A lone phenylalanine stands out from a helix on this target, an actinomycete carrier domain-containing protein. Beside it lies a patch of small and aliphatic side chains, with arginines along one edge. Our starting point is a 73-residue helical minibinder.

Target: MVSGNDPVPAGGRARMPRTEVERRIAAVWTDVLGVARIGLDDGFFALGGNSLQAVRVAARLAAQGLPATAGHLFNAPTVAELATELTASPEPDIPRLPRIPRTRP

Starting binder: PSDSMIYRDFVVAHGAILQRVPDAEVAKRRIREIAVEYAGMVRSERTRRAIYQFKEDMFPLVDEVAARRAANQ

Every structure and binding outcome here is computed, and none is measured.

At the start, binder helix 1 rests R8, V11 and V12 against that phenylalanine, F74. Helix 3 lays F54, D57, M58 and L61 across the target's S51, L52, V55 and R56, and its E64 forms a salt bridge with R56. Helices 1 and 2 also touch the target's loop from I94 to I100. Each variant is built on the best design so far, the incumbent, and compared with it.

Does R68E loosen the binder's hold on the target? No, the predicted hold becomes firmer. Binder R68, on helix 3, sits close to the target's R60, positive charge beside positive charge. The glutamate only grazes R60, so the gain probably comes from removing repulsion. R68E is carried forward.

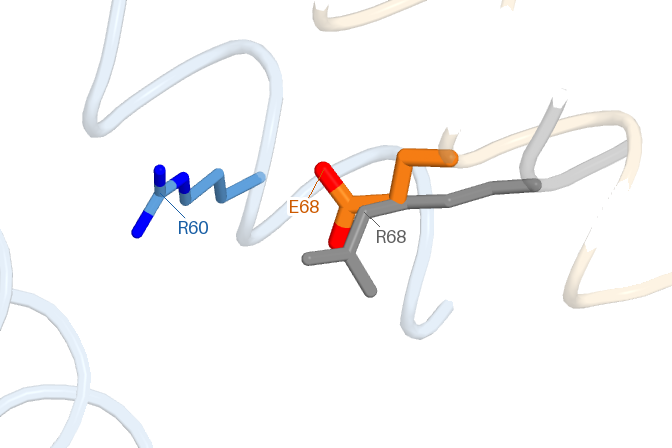
R68E near target R60, with the old side chain gray, the new one orange and target residues blue. Throughout, dashed lines are the polar contacts of just the one model drawn; only those that persist from model to model count as bonds in the text.

Are R20N, E33Q and L61Y together likely to strengthen binding? No, they probably weaken it. On helix 1, N20 trades the arginine's contacts with target I94, P95 and L97 for packing on R96. Position 33 has no steady contact either way. Y61 adds a hydrogen bond to the target's R56 backbone, but the E64 salt bridge disappears, as do binder V12's contact with A70 and E37's with I100. The tyrosine may crowd its neighbors, though it isn't tested alone.

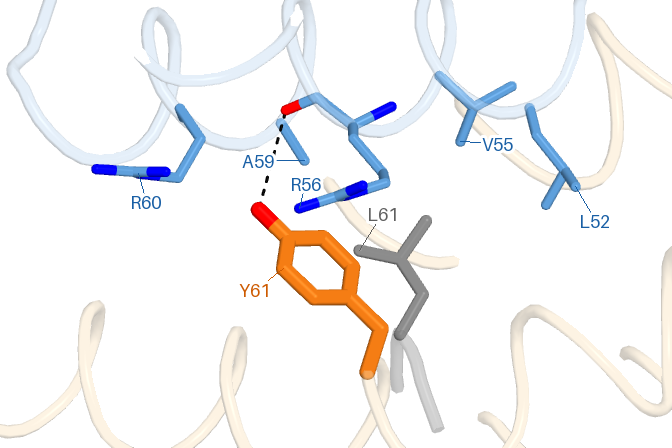
L61Y among target L52, V55, R56, A59 and R60.

Would a variant with G15D and R20N bind better or worse than the incumbent? Better, by prediction. Binder G15, on helix 1, hardly reaches target V55, whereas aspartate packs against T69 and A70 and hydrogen-bonds to the A70 backbone. Binder H14 also settles on V55. Meanwhile position 20 lets go of the loop, and binder Q19 and E37 lose their contacts. The new backbone bond plausibly outweighs those losses, and both substitutions stay.

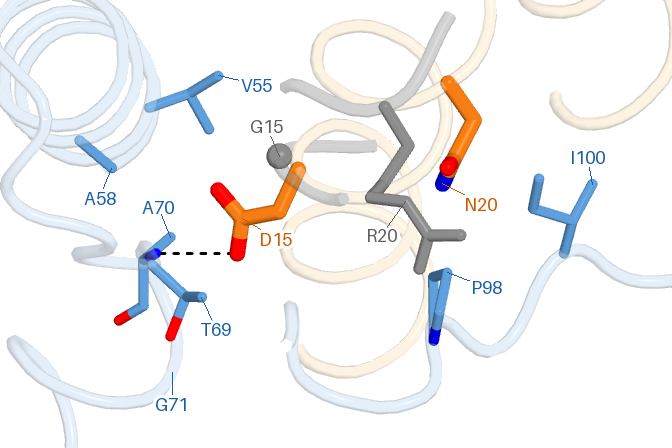
G15D and R20N, with target V55, T69, A70 and P98 among the residues drawn.

Do N20Y and E64Y reduce the hold? Yes, the predicted hold is greatly reduced, and the binder can no longer be placed reliably. N20 has no steady contact to lose, but tyrosine at 64 cannot replace the salt bridge to target R56. That makes E64Y the likelier culprit.

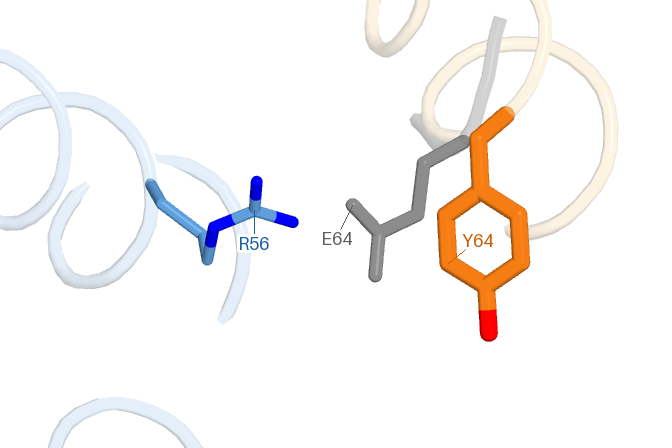
E64Y by target R56, overlaid on the earlier pose.

Is P22R likely to strengthen binding? Yes, it likely does. This position lies in the binder loop after helix 1, and neither proline nor arginine steadily touches the target. The pose shifts and binder H14 leaves target V55, but the contacts don't explain the gain. P22R joins the incumbent.

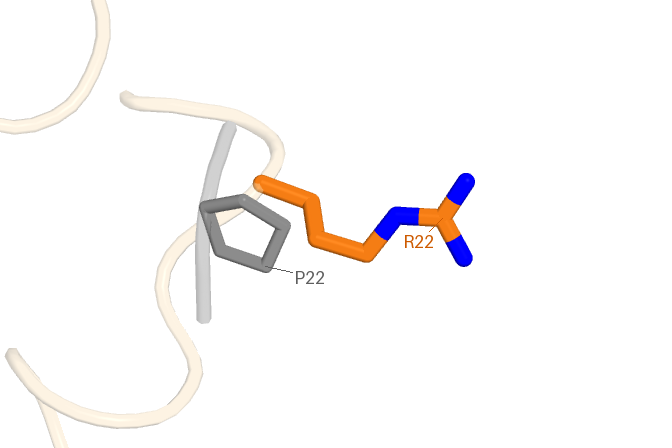
P22R, with no target residue near enough to draw.

Does combining R8M, V12H and F54L make for better or worse binding? Far worse, with no dependable pose predicted. Binder R8 and V12 both lean on target F74, while F54 covers S51 and L52. Two packing patches are altered at once, so the blame can't be assigned.

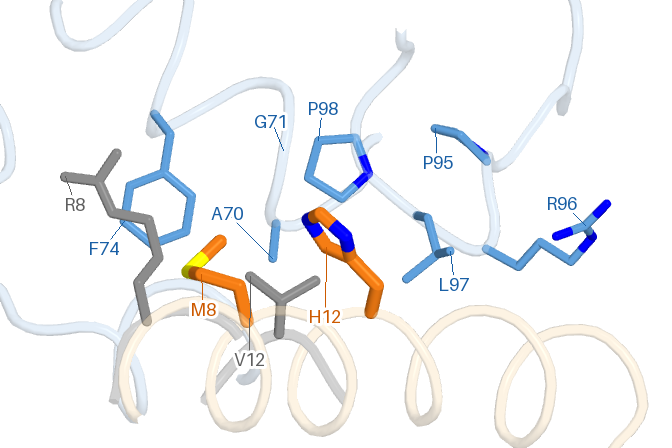
V12H and R8M near target A70, G71, F74 and the P95–P98 stretch.

Does V12L alone weaken the hold? Yes, the modelled hold drops sharply. Leucine keeps valine's contact with target F74 and reaches A70 as well, so the contacts give no reason for the drop. Touching more of the target does not guarantee a better prediction.

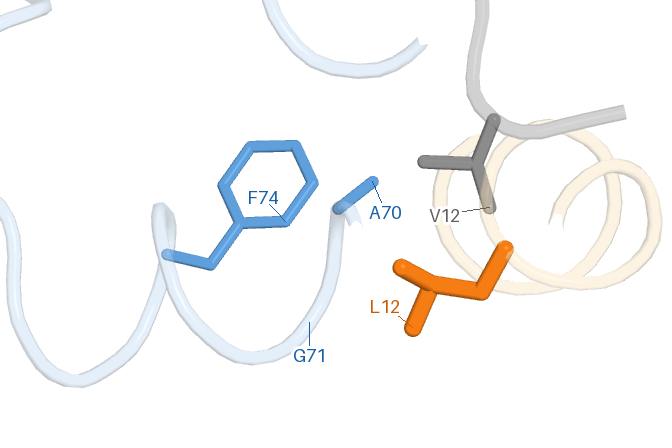
V12L beside target A70, G71 and F74.

Should we expect stronger binding from Y7S with V21I? No, it is probably much weaker. Binder Y7 just brushes target S51, and neither serine there nor either residue at loop position 21 makes steady contact. Yet the pose moves: the binder gains contacts with target A59 and A63, while V12 leaves F74, F54 leaves S51 and M58 leaves L52. The new packing appears a poor substitute for the old.

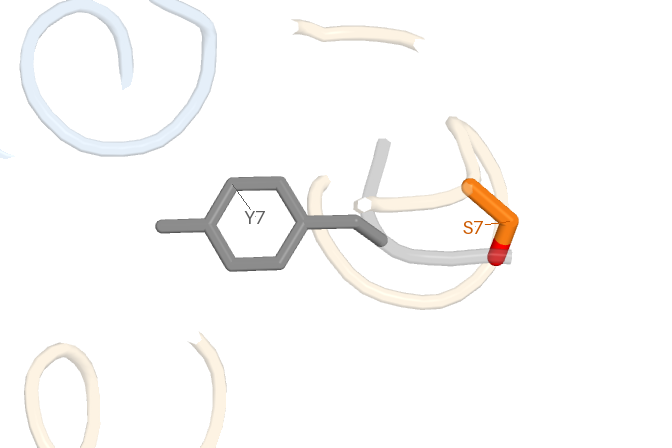
Y7S, with the old binder overlaid on the new pose and no target residue nearby.

Is a variant carrying R8Y and E64D a better or worse candidate to order? Much worse, as the prediction finds no convincing placement. Tyrosine replaces the arginine resting on target F74. Aspartate keeps the charge at 64 but is one carbon shorter, and may not reach R56. Either could be responsible.

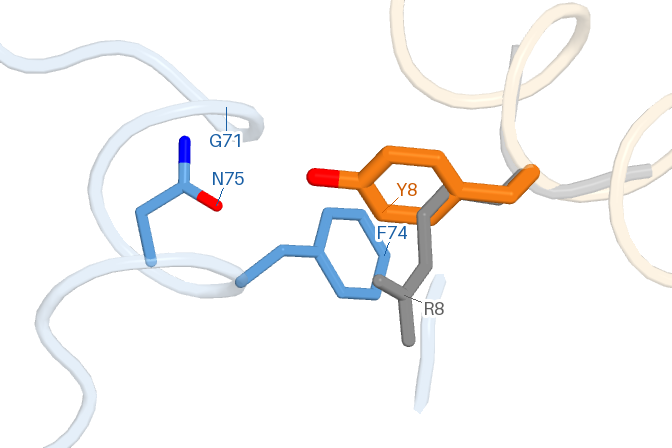
R8Y near target G71, F74 and N75, overlaid on the earlier pose.

Do E64G and E68M loosen the grip? Yes, the computed grip is far weaker and the pose uncertain. Binder E68 only skims target A63, but E64 supplies the salt bridge to R56. The pair strips two negative charges from beside the target's arginines, and glycine may also destabilize helix 3.

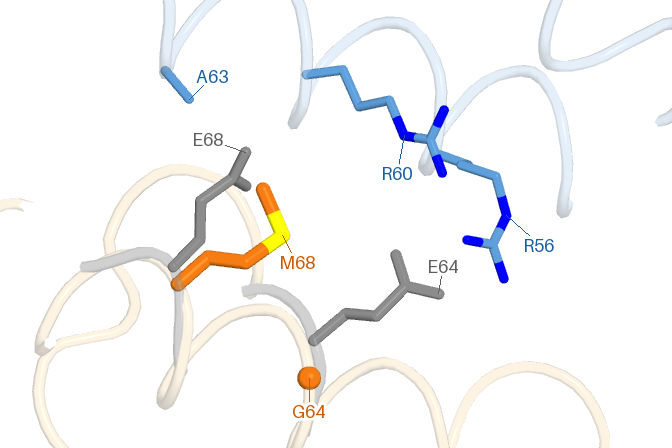
E68M and E64G near target R56, R60 and A63, overlaid on the earlier pose.

Is F54Y likely to improve binding? No, it probably weakens it severely, leaving no trustworthy pose. Binder F54 packs against target S51 and L52, and tyrosine adds only a hydroxyl. That spot may lack room for it, or a hydrogen-bonding partner.

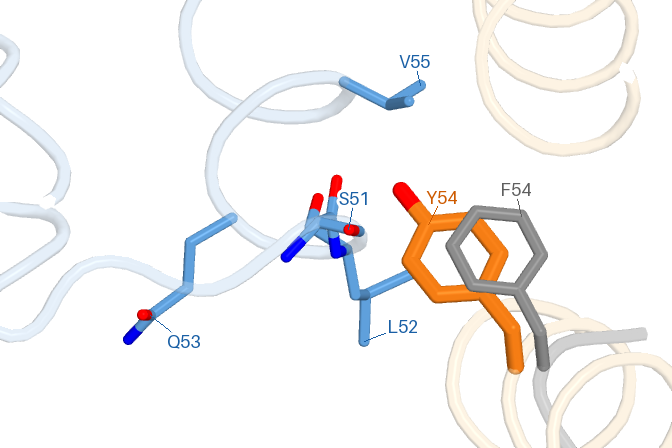
F54Y by target S51, L52, Q53 and V55, overlaid on the earlier pose.

Does R29E bind better or worse than the incumbent? Neither, the prediction is about the same. This helix 2 position makes no steady target contact with either charge. Binder H14 and L18 pick up packing on target V55 without evident benefit, and the incumbent stands.

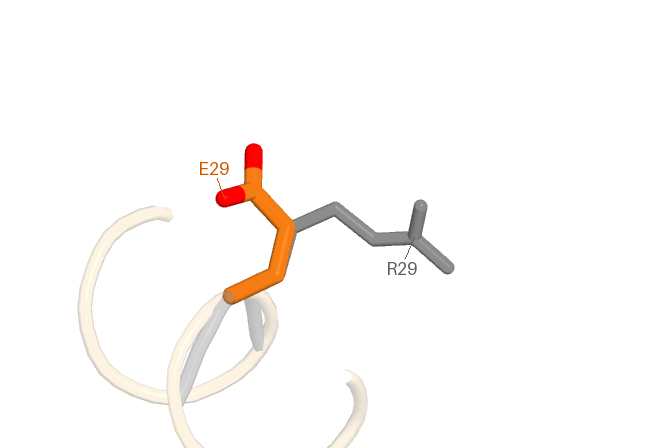
R29E, with the old binder overlaid on the new pose and no target residue nearby.

Does F59Y reduce the hold? No, the predicted hold is essentially unaffected. Binder position 59 is on helix 3, but neither ring steadily touches the target, which may be why a hydroxyl is tolerated here and not at 54. The substitution is not kept.

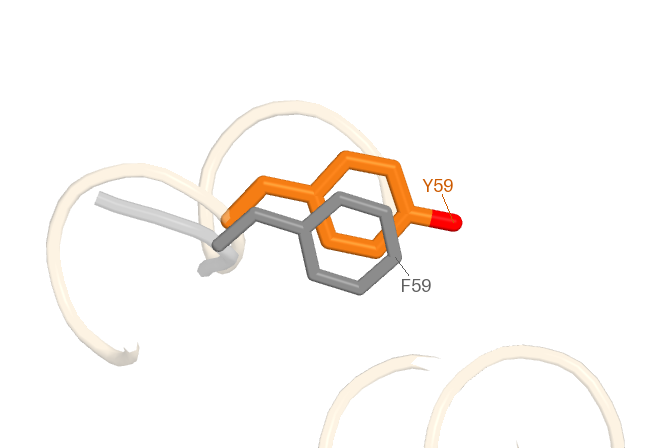
F59Y, with no target residue in range.

Is D15N likely to tighten binding? No, it probably makes it far weaker, and no clear pose emerges. Binder D15 packs on target T69 and A70 and bonds to the A70 backbone. Asparagine is nearly the same shape but neutral, which suggests that the charged carboxylate matters, perhaps as a stronger acceptor for a backbone NH.

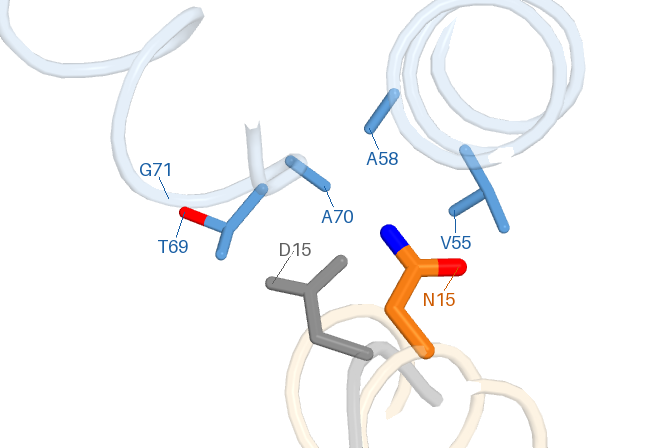
D15N near target V55, T69 and A70, overlaid on the earlier pose.

Would D15H bind better or worse? Much worse, by prediction. Histidine still touches target T69, but the pose shifts and both the packing and the hydrogen bond with A70 are gone. The ring seems unable to stand in for a compact carboxylate.

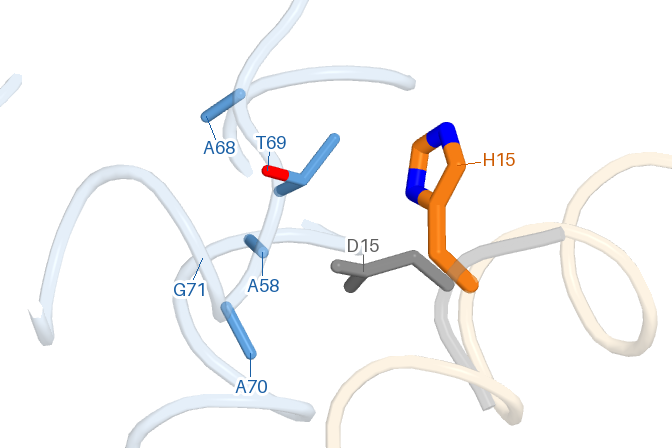
D15H beside target A58 and the A68–G71 stretch.

Do V12L, H14A and P60D together weaken the hold? No, the predicted hold becomes firmer. Binder L12 again packs on target A70 and F74, A14 gives up histidine's faint touch on V55, and position 60 remains without steady contact. In the shifted pose, binder D15 packs on V55, Q19 regains its hydrogen bond to the A68 backbone, and Y38 meets P101.

Since V12L fared badly alone, its companions evidently matter. Removing a proline may regularize helix 3, and alanine may free some room, but neither is tested separately. All three are carried forward.

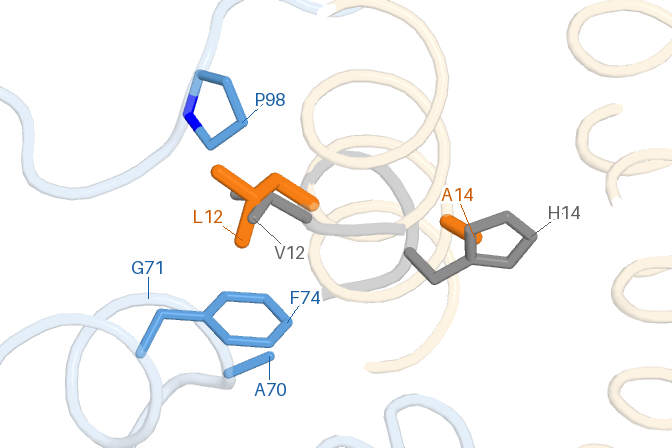
V12L and H14A near target A70, G71, F74 and P98, with the old binder overlaid on the new pose.

Is D15L likely to strengthen binding? No, it probably weakens it greatly, and the placement becomes unreliable. Leucine might seem suited to target V55 and A70, but its side chain cannot hydrogen-bond to the A70 backbone as aspartate does.

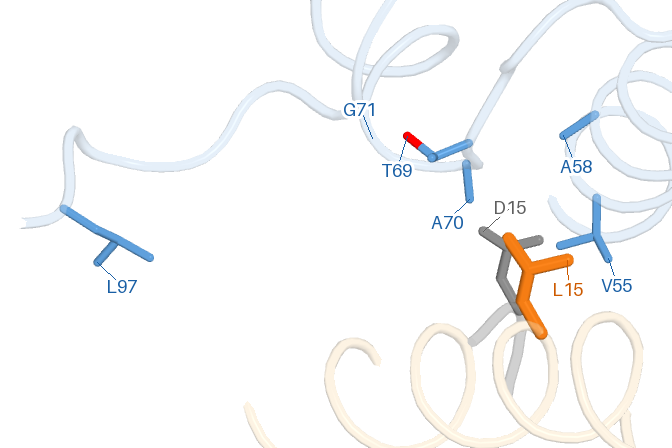
D15L among target V55, A58, T69, A70, G71 and L97.

Does a variant with R8H, D15L and Q19L bind better or worse? Far worse, with no credible pose computed. In the incumbent, binder R8 packs on target F74 and hydrogen-bonds to N75, while D15 and Q19 bond to the backbone of A70 and A68. All three are replaced, but D15L is damaging enough alone that we learn little about the others.

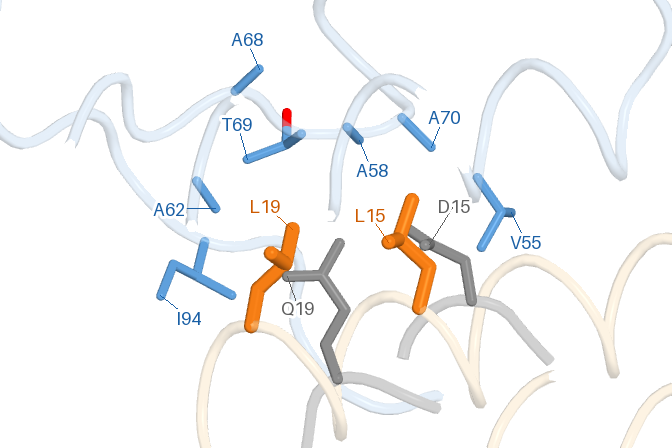
D15L and Q19L, with target V55, A68, T69 and A70 among the residues drawn.

The best design overall carries V12L, H14A, G15D, R20N, P22R, P60D and R68E. It is predicted to bind far better than the start, with a confidently modelled interface.

Final binder: PSDSMIYRDFVLAADAILQNVRDAEVAKRRIREIAVEYAGMVRSERTRRAIYQFKEDMFDLVDEVAAERAANQ

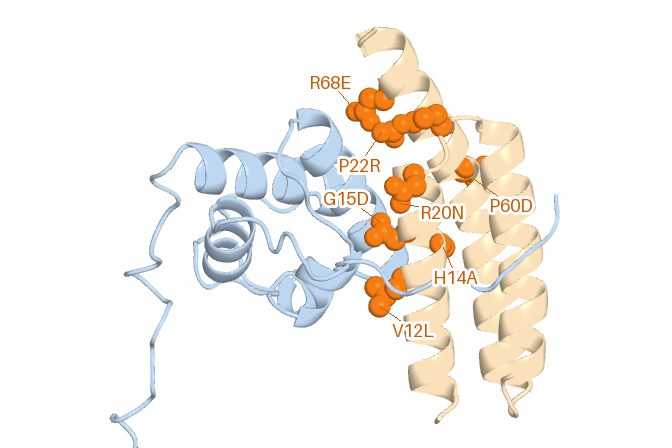
The final complex, with the target pale blue, the binder pale orange and changed side chains as orange spheres.

So what does this target want? The predictions favor a compact carboxylate at binder position 15, bonded to the target's A70 backbone, where asparagine, histidine and leucine all fare much worse. They also favor phenylalanine over tyrosine at 54, with M58 and L61 continuing the nonpolar cover across target L52 and V55.

Around target F74, the favored design uses R8, V11 and an aliphatic residue at 12, though leucine there is favored only alongside H14A and P60D. Q19 adds a backbone hydrogen bond nearby. Facing target R56 and R60, the predictions favor glutamate at 64 and avoiding arginine at 68. Every variant that replaces R8 or E64 does far worse, although always with other substitutions present.

Finally, avoid judging by contacts alone: binder position 22 never steadily touches the target, yet arginine there improves predicted binding.